Biochemist: The target is a phosphopantetheine attachment site from an unclassified Clostridium: MEPLRLLQEILSEYTDAAVTPSASLIEDLGLDSFLIVYFLTQAEERLGFQIDESEFETIVTIGDVLELAEKAKQS

The starting antibody Fv is: VH: QVQLQQSGPGLVKPSQTLSLTCTVAGGSISEPLYSWSWIRQPAGKGLEWIGRIIVPRIASYNPSLKSRVTISVDTSKNQFSLRLSSVTAEDTAVYYCAREERPTIKSSSGLDVWGKGTTVTVSS VL: AIRMTQSPSSLSASVGDRVTITCQASQDVRGMLNWYQQKPGKAPKLLIYVASNLQTGVPSRFSGSGFGTDFTFTISSLQPEDIATYYCQQDLYFLLTFGQGTKLEIK

A model of the two together, with the target as the first chain:
Amino acid sequence: MEPLRLLQEILSEYTDAAVTPSASLIEDLGLDSFLIVYFLTQAEERLGFQIDESEFETIVTIGDVLELAEKAKQS
Amino acid sequence: QVQLQQSGPGLVKPSQTLSLTCTVAGGSISEPLYSWSWIRQPAGKGLEWIGRIIVPRIASYNPSLKSRVTISVDTSKNQFSLRLSSVTAEDTAVYYCAREERPTIKSSSGLDVWGKGTTVTVSS
Amino acid sequence: AIRMTQSPSSLSASVGDRVTITCQASQDVRGMLNWYQQKPGKAPKLLIYVASNLQTGVPSRFSGSGFGTDFTFTISSLQPEDIATYYCQQDLYFLLTFGQGTKLEIK
């Protein structure tokens, strides 16, 4: 299954904005800090990867999440 | 009905590590719609957020403290803990633990439950 | 990090007065702004969440409003038990920040 499509499914009820790799979680998608953590927790579960503390702070856009998921997949 | 019970030493020597624990009573620390924060307040001063953990593995920290702070969870004891290393007199404060609830995905309740505070003095 | 600036830093008012405290965020926090009351020697208590919602058990004389960067907290008729320090706090971003506090005293 395509990772971006999974993220779009998770976010479908929180935002009317386009969920694209360039979209920022706060400024473009309108998420708040708690929704971002909820979203990232669901992304970890659905995509089967784990975000550590140092990676957490680098996340600004959907593309950042996709990059972390791809990196974990490639061990 | 949820209560936060704080424990840890009230006196710590400079350069040592401050360790505090907050036990969740009347609820589960593993609930996915909560965050668990540490906040401190020097005498006569305002509130300073130290950091929080949301879901057992995602933590965020105040940048001014990040190099010295760790927040961790022990689900078997229903506890979360603060470790602050290399303390100085500037770390003397009352330390609070607190919970934030989001009852639904679209709503938030702020820091709705607080521990009673632990007075920590950093002194020789 | 987002700075939260409260005004005034302190004030004195008489019982029955209308009291207004403002909070300004250094950038847009939408409606994600909470208000806390802290009485001397006690932990803070949540009064208002998401700008305008009263927490359960909080008297109706307390209210809040605002969106974006400018927020207002009001006590419609000050009571003696309202002596406290009041804090605003944003929760839009991962790094939570509190205002510096407003100390309220009764004349």

Where do they meet?

Structural biologist: Around the target's Asp32 and the helical stretch from Ser33 to Tyr38, with Ile26, Tyr14, Phe56 and Glu57 at the edges. Numbering is sequential along each chain. Antibody residues are marked heavy or light, and unmarked ones are the target's. All structures and binding effects here are model predictions, not experimental findings. Each candidate is compared with the template, the best design so far.

Biochemist: What do heavy Tyr34→Ala and light Met32→Tyr do?

Structural biologist: In CDR-H1, heavy Tyr34 only grazes Phe34, while in CDR-L1, light Met32 rests against Asp32. The pair is predicted to be helpful and becomes the template. The alanine stays peripheral, but the tyrosine hydrogen-bonds to Asp32. A donor plausibly suits that carboxylate better than methionine does, though neither swap is tested alone.

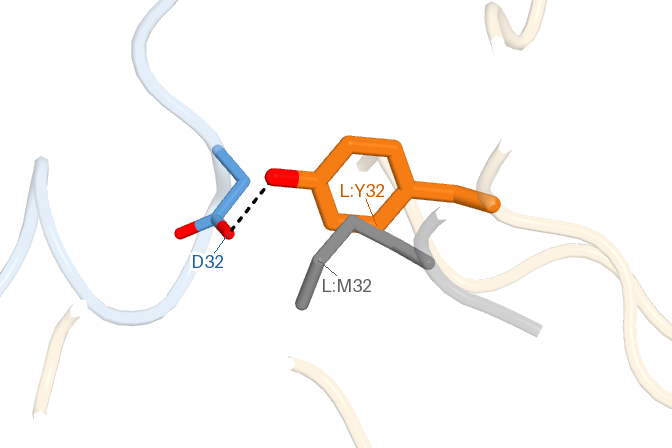
Light Met32→Tyr beside Asp32, with the old side chain gray, the new one orange and target residues blue. In every panel, a dashed line is a polar contact in that particular model; the text counts only contacts that most of the models share.

Biochemist: And heavy Arg57→Lys with heavy Arg102→Lys?

Structural biologist: Heavy Arg57, in CDR-H2, brushes Glu53. Heavy Arg102, in CDR-H3, forms a salt bridge with Asp32 and lies against Phe34. Predicted affinity is lower, so both arginines stay. Heavy Lys102 keeps those contacts and adds Leu35, but heavy Lys57 has no stable partner, and heavy Ile105 leaves Phe34 and Leu35. Charge is preserved, so arginine's reach or shape may matter.

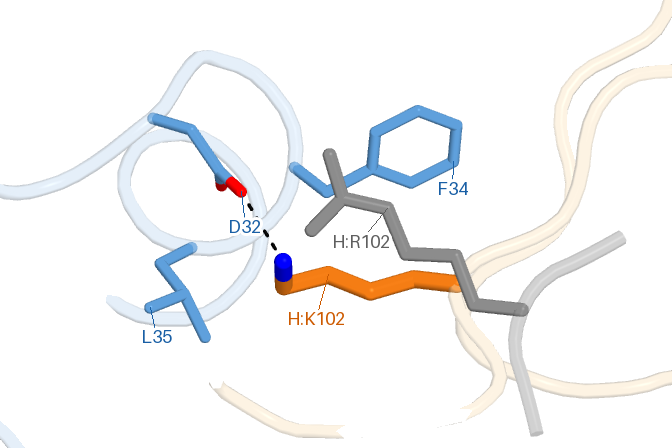
Heavy Arg102→Lys with Asp32, Phe34 and Leu35.

Biochemist: What about heavy Ser35→Asp?

Structural biologist: This CDR-H1 serine sits against Phe34. The swap is predicted to be harmless, with no real gain, and is not kept. Aspartate touches the same ring while neighboring contacts shuffle, suggesting some tolerance here.

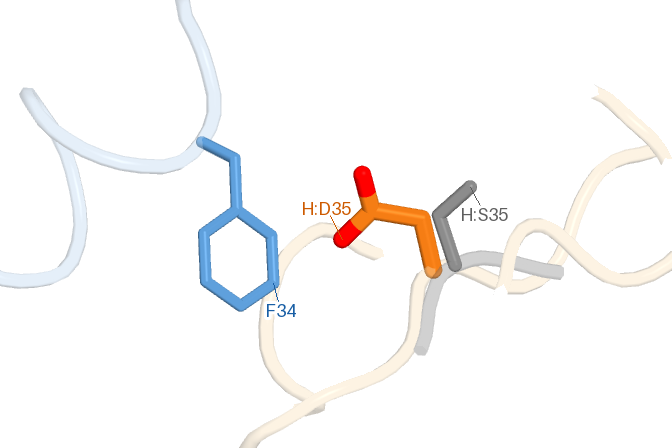
Heavy Ser35→Asp next to Phe34.

Biochemist: How do light Tyr93→Phe and light Leu95→His fare?

Structural biologist: Both are in CDR-L3, where the tyrosine leans on Ile26 and the leucine has no lasting contact. This candidate is predicted to bind more tightly and becomes the template. Phenylalanine still meets Ile26, and histidine finds no steady partner, so the contacts don't explain the gain.

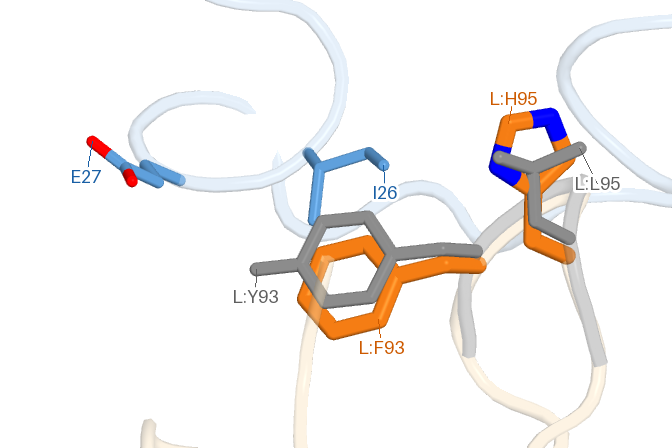
Light Tyr93→Phe and light Leu95→His near Ile26 and Glu27.

Biochemist: Suppose we combine heavy Ile58→Phe and light Phe94→Tyr.

Structural biologist: Heavy Ile58 touches Val37 and Phe56, and light Phe94 touches Ser33, Ile36 and Val37. Predicted affinity is higher, and both swaps carry forward. Heavy Phe58 covers the same hydrophobic pair, perhaps more fully. Light Tyr94 now spans Ser33 and Glu57, and the backbones of light Leu92 and light Phe93 gain hydrogen bonds to Ser33. Either swap could be responsible.

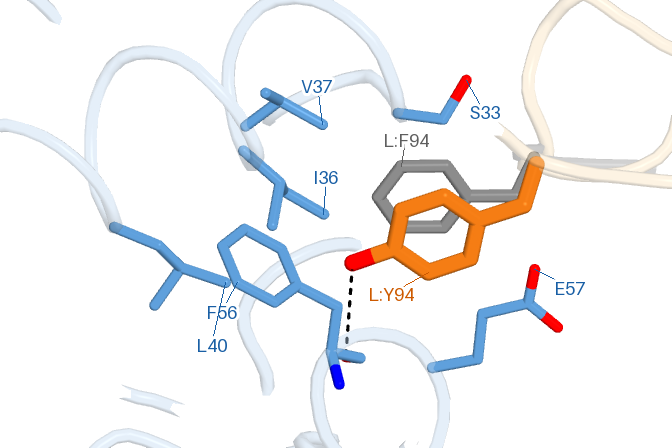
Light Phe94→Tyr among Ser33, Ile36, Val37, Phe56 and Glu57.

Biochemist: What happens with heavy Arg102→Asp and light Arg30→Asn?

Structural biologist: The heavy arginine pairs with Asp32, and the light one hydrogen-bonds to the backbone of Ile26 and Gly30. The candidate is predicted to bind far more weakly and is dropped. Heavy Asp102 puts negative charge beside Asp32, while light Asn30 merely skims Ile26. Repulsion and lost hydrogen bonds probably both contribute.

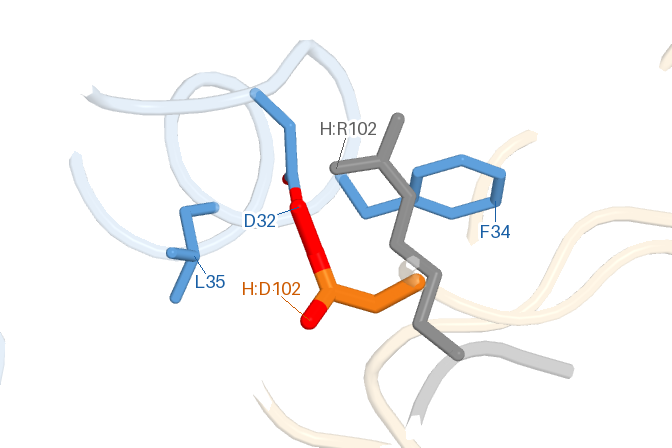
Heavy Arg102→Asp near Asp32, Phe34 and Leu35, with the old binder laid onto the new pose.

Biochemist: And light Leu92→Lys with light Tyr94→Thr?

Structural biologist: Light Leu92 nestles against Ile26 and Asp32, its backbone bonded to Ser33, and light Tyr94 contacts Ser33 and Glu57. The pair is predicted to be very harmful, so the template stands. Both new residues hardly reach the target, and light Arg30 loses its bond to Ile26. CDR-L3 seems to need a close fit that a positive charge near Asp32 cannot replace.

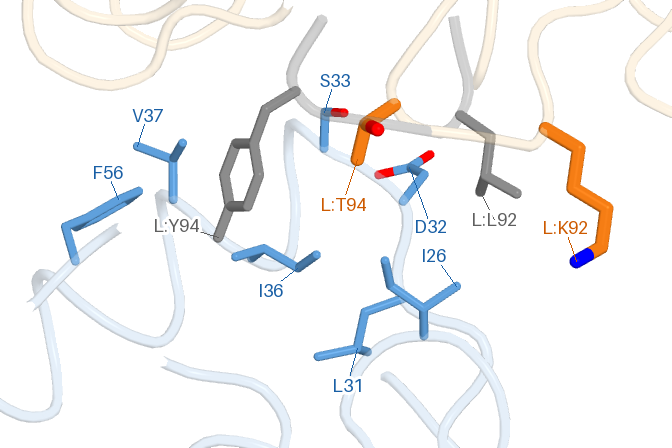
Light Leu92→Lys and light Tyr94→Thr with Ile26, Asp32, Ser33 and Val37.

Biochemist: What of heavy Lys106→Ile and light Phe93→Asn?

Structural biologist: The CDR-H3 lysine lies along Tyr14. The phenylalanine meets Ile26 and bonds to Ser33 through its backbone. Predicted affinity falls, and neither swap is kept. Isoleucine still touches Tyr14, but asparagine has only glancing contact with Ile26 and Ser33. Losing the ring beside hydrophobic Ile26 is a likely cause, though it isn't isolated.

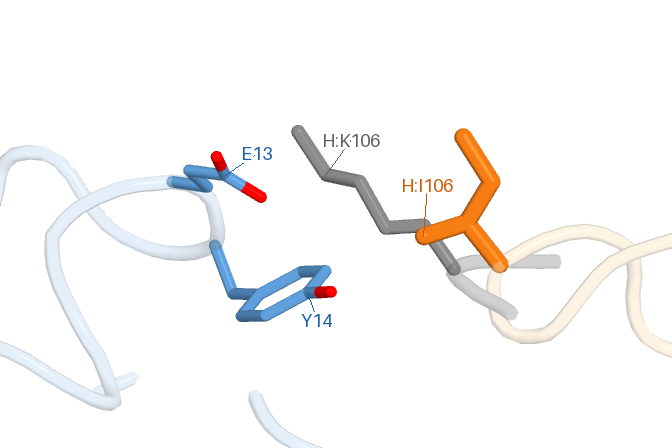
Heavy Lys106→Ile beside Glu13 and Tyr14.

Biochemist: How about heavy Arg57→Ile and heavy Ile105→Met?

Structural biologist: In this template, heavy Arg57 forms a salt bridge with Glu44, bonds to the Ile51 backbone and touches Phe56. Heavy Ile105 contacts Tyr14, Phe34, Leu35 and Tyr38. Predicted affinity is much lower, and the candidate is set aside. Methionine keeps all those partners, whereas heavy Ile57 just grazes Thr41. That points toward the lost arginine, without clearing the methionine.

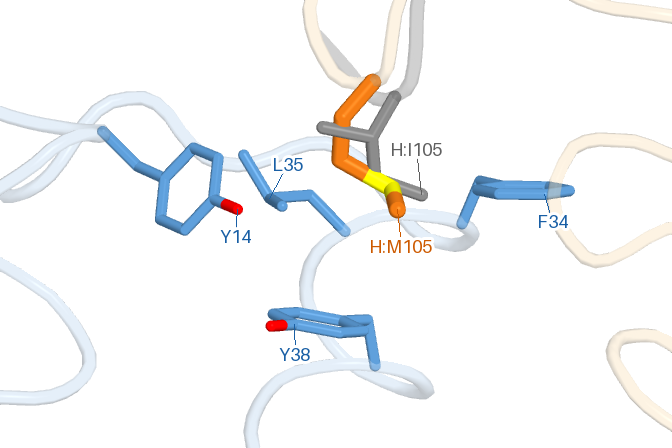
Heavy Ile105→Met among Tyr14, Phe34, Leu35 and Tyr38.

Biochemist: What does heavy Ile105→Pro do by itself?

Structural biologist: It replaces that same isoleucine on the hydrophobic patch. The swap is predicted to be helpful and enters the template. Proline keeps Tyr14 and Tyr38 but gives up Phe34 and Leu35, while heavy Leu33 gains Tyr38. Proline often stacks well on aromatic rings and may stiffen CDR-H3, which could outweigh the lost contacts.

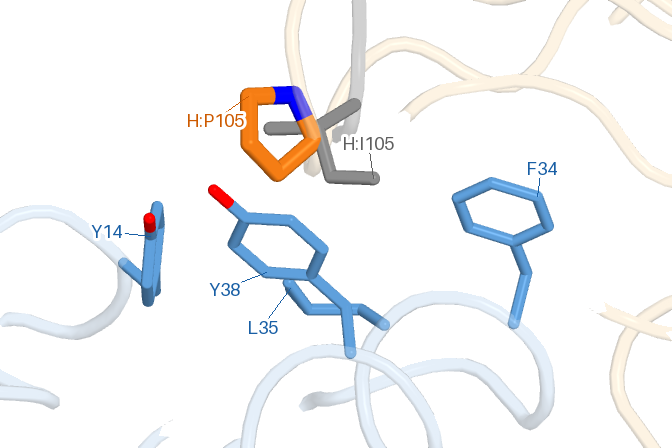
Heavy Ile105→Pro with Tyr14, Phe34, Leu35 and Tyr38.

Biochemist: And light Tyr32→Asn with light Tyr94→Phe?

Structural biologist: Light Tyr32 touches and hydrogen-bonds to Asp32, and light Tyr94 lies against Ser33 and Glu57. Predicted affinity is essentially unchanged, as is the template. Asparagine preserves the hydrogen bond, and phenylalanine keeps its predecessor's contacts and adds Ile36. Unless opposing effects cancel, neither position needs tyrosine specifically.

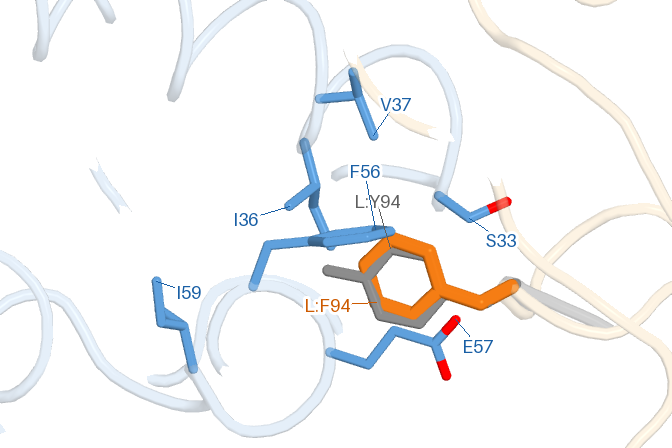
Light Tyr94→Phe among Ser33, Ile36, Val37, Phe56 and Glu57.

Biochemist: What if light Tyr32→Asn comes with heavy Pro56→Leu?

Structural biologist: The tyrosine bonds to Asp32 as before, and the CDR-H2 proline has no persistent contact. This pair is predicted to bind more tightly and becomes the template. Asparagine again holds Asp32. The leucine makes no steady contact either, but its neighbors do: heavy Val55 gains Phe34 and Val37, and heavy Arg57 gains Val37. Removing proline may let the loop settle closer, though that swap isn't tested alone.

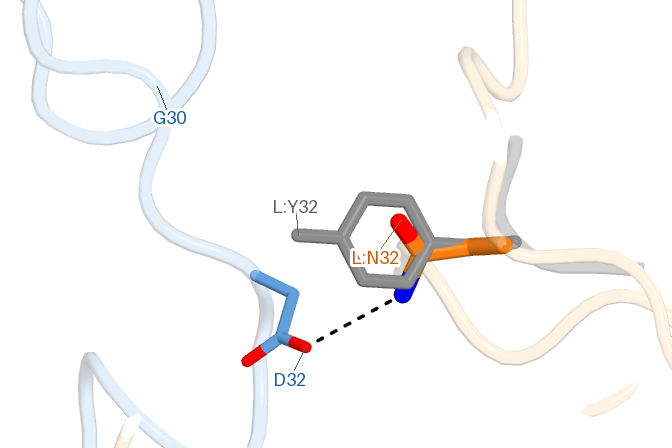
Light Tyr32→Asn near Gly30 and Asp32.

Biochemist: How do heavy Ser35→Gly and light Asp91→Leu compare?

Structural biologist: The serine rests on Phe34, and the CDR-L3 aspartate is only fleetingly near Asp32 and Ser33. They are predicted to be harmful and are discarded. Glycine largely loses Phe34, leucine stays marginal, and light Arg30 no longer bonds to Ile26. Heavy position 35 may need a side chain, or the leucine may disturb its loop.

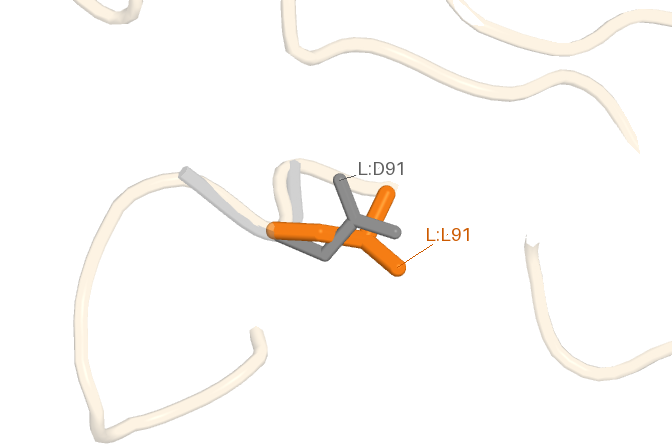
Light Asp91→Leu, with no target residue close enough to be drawn.

Biochemist: What about heavy Ile54→Gly and heavy Ser108→His?

Structural biologist: The CDR-H2 isoleucine covers Phe34 and Val37, while the CDR-H3 serine scarcely reaches Asp32. Predicted affinity drops sharply, so the template stays. Histidine gains a hydrogen bond to Asp32, but glycine leaves Phe34 and only brushes Val37, and heavy Arg57 loses Val37 and Thr41. The new bond apparently cannot repay the lost hydrophobic cover.

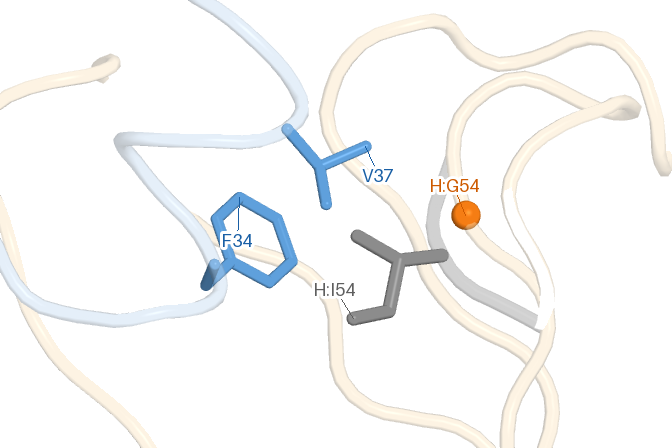
Heavy Ile54→Gly beside Phe34 and Val37.

Biochemist: And heavy Leu33→Ile with heavy Arg52→Gln?

Structural biologist: The CDR-H1 leucine touches Tyr38, and the CDR-H2 arginine hydrogen-bonds to Ser33. The pair is predicted to be harmless but no improvement, and is not adopted. Isoleucine reaches both Phe34 and Tyr38, while glutamine loses hold of the target. Either that bond matters little or the extra packing offsets it.

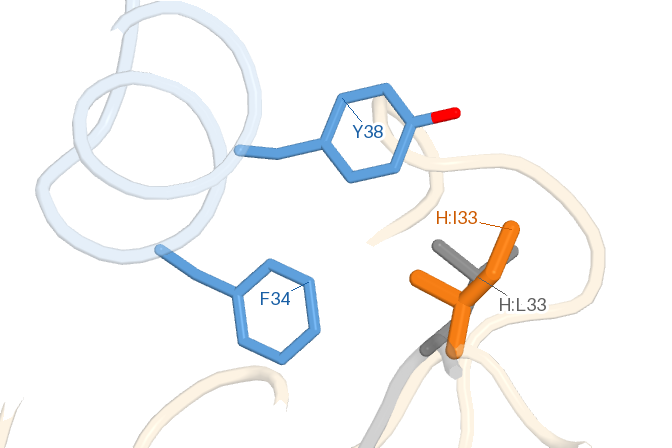
Heavy Leu33→Ile with Phe34 and Tyr38.

Biochemist: What comes of heavy Pro105→Leu and light Tyr94→Arg?

Structural biologist: The proline sits against Tyr14 and Tyr38, and the tyrosine against Ser33, Val37 and Glu57. The candidate is predicted to bind more weakly and is not kept. Leucine adds Phe34 and Leu35, and arginine bonds to the backbone of Phe56, Glu57 and Ile59 but leaves Ser33 and Val37. Proline's rigidity or the tyrosine ring may be worth more than these additions.

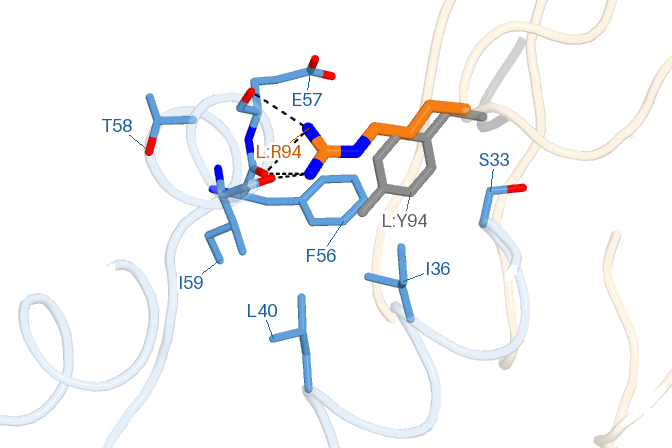
Light Tyr94→Arg near Ser33, Phe56, Glu57 and Ile59.

Biochemist: Which design is best overall?

Structural biologist: The standing template, with heavy Tyr34→Ala, heavy Pro56→Leu, heavy Ile58→Phe and heavy Ile105→Pro, plus light Met32→Asn, light Tyr93→Phe, light Phe94→Tyr and light Leu95→His. It is predicted to bind far more tightly than the start, and its modelled interface is confident.

Its sequence is: VH: QVQLQQSGPGLVKPSQTLSLTCTVAGGSISEPLASWSWIRQPAGKGLEWIGRIIVLRFASYNPSLKSRVTISVDTSKNQFSLRLSSVTAEDTAVYYCAREERPTPKSSSGLDVWGKGTTVTVSS VL: AIRMTQSPSSLSASVGDRVTITCQASQDVRGNLNWYQQKPGKAPKLLIYVASNLQTGVPSRFSGSGFGTDFTFTISSLQPEDIATYYCQQDLFYHLTFGQGTKLEIK

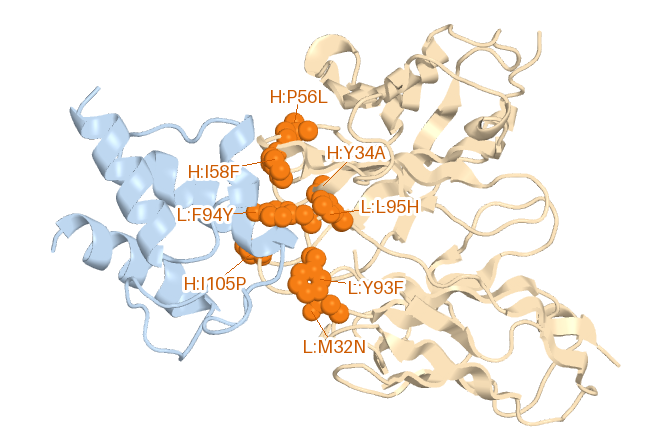
The final complex, target pale blue and binder pale orange, with side chains that differ from the start as orange spheres.

Biochemist: So what does this target want?

Structural biologist: Most swaps come in pairs, so single positions remain partly inferred. Around Asp32, the predictions favor arginine at heavy 102 and a hydrogen-bond donor at light 32, with light Arg30 holding the nearby target backbone. Over Phe34, Val37 and Phe56 they favor hydrophobic side chains at heavy 54, 55 and 58, with heavy Arg57 reaching Glu44. Proline at heavy 105 suits Tyr14 and Tyr38. CDR-L3 does best with light Leu92 and aromatic rings at light 93 and 94, fitted against Ile26 and Ser33. The predictions argue against negative charge beside Asp32, replacing the arginines at heavy 57 and 102, and trading close hydrophobic packing for glycine or polar side chains, even when the candidate gains hydrogen bonds.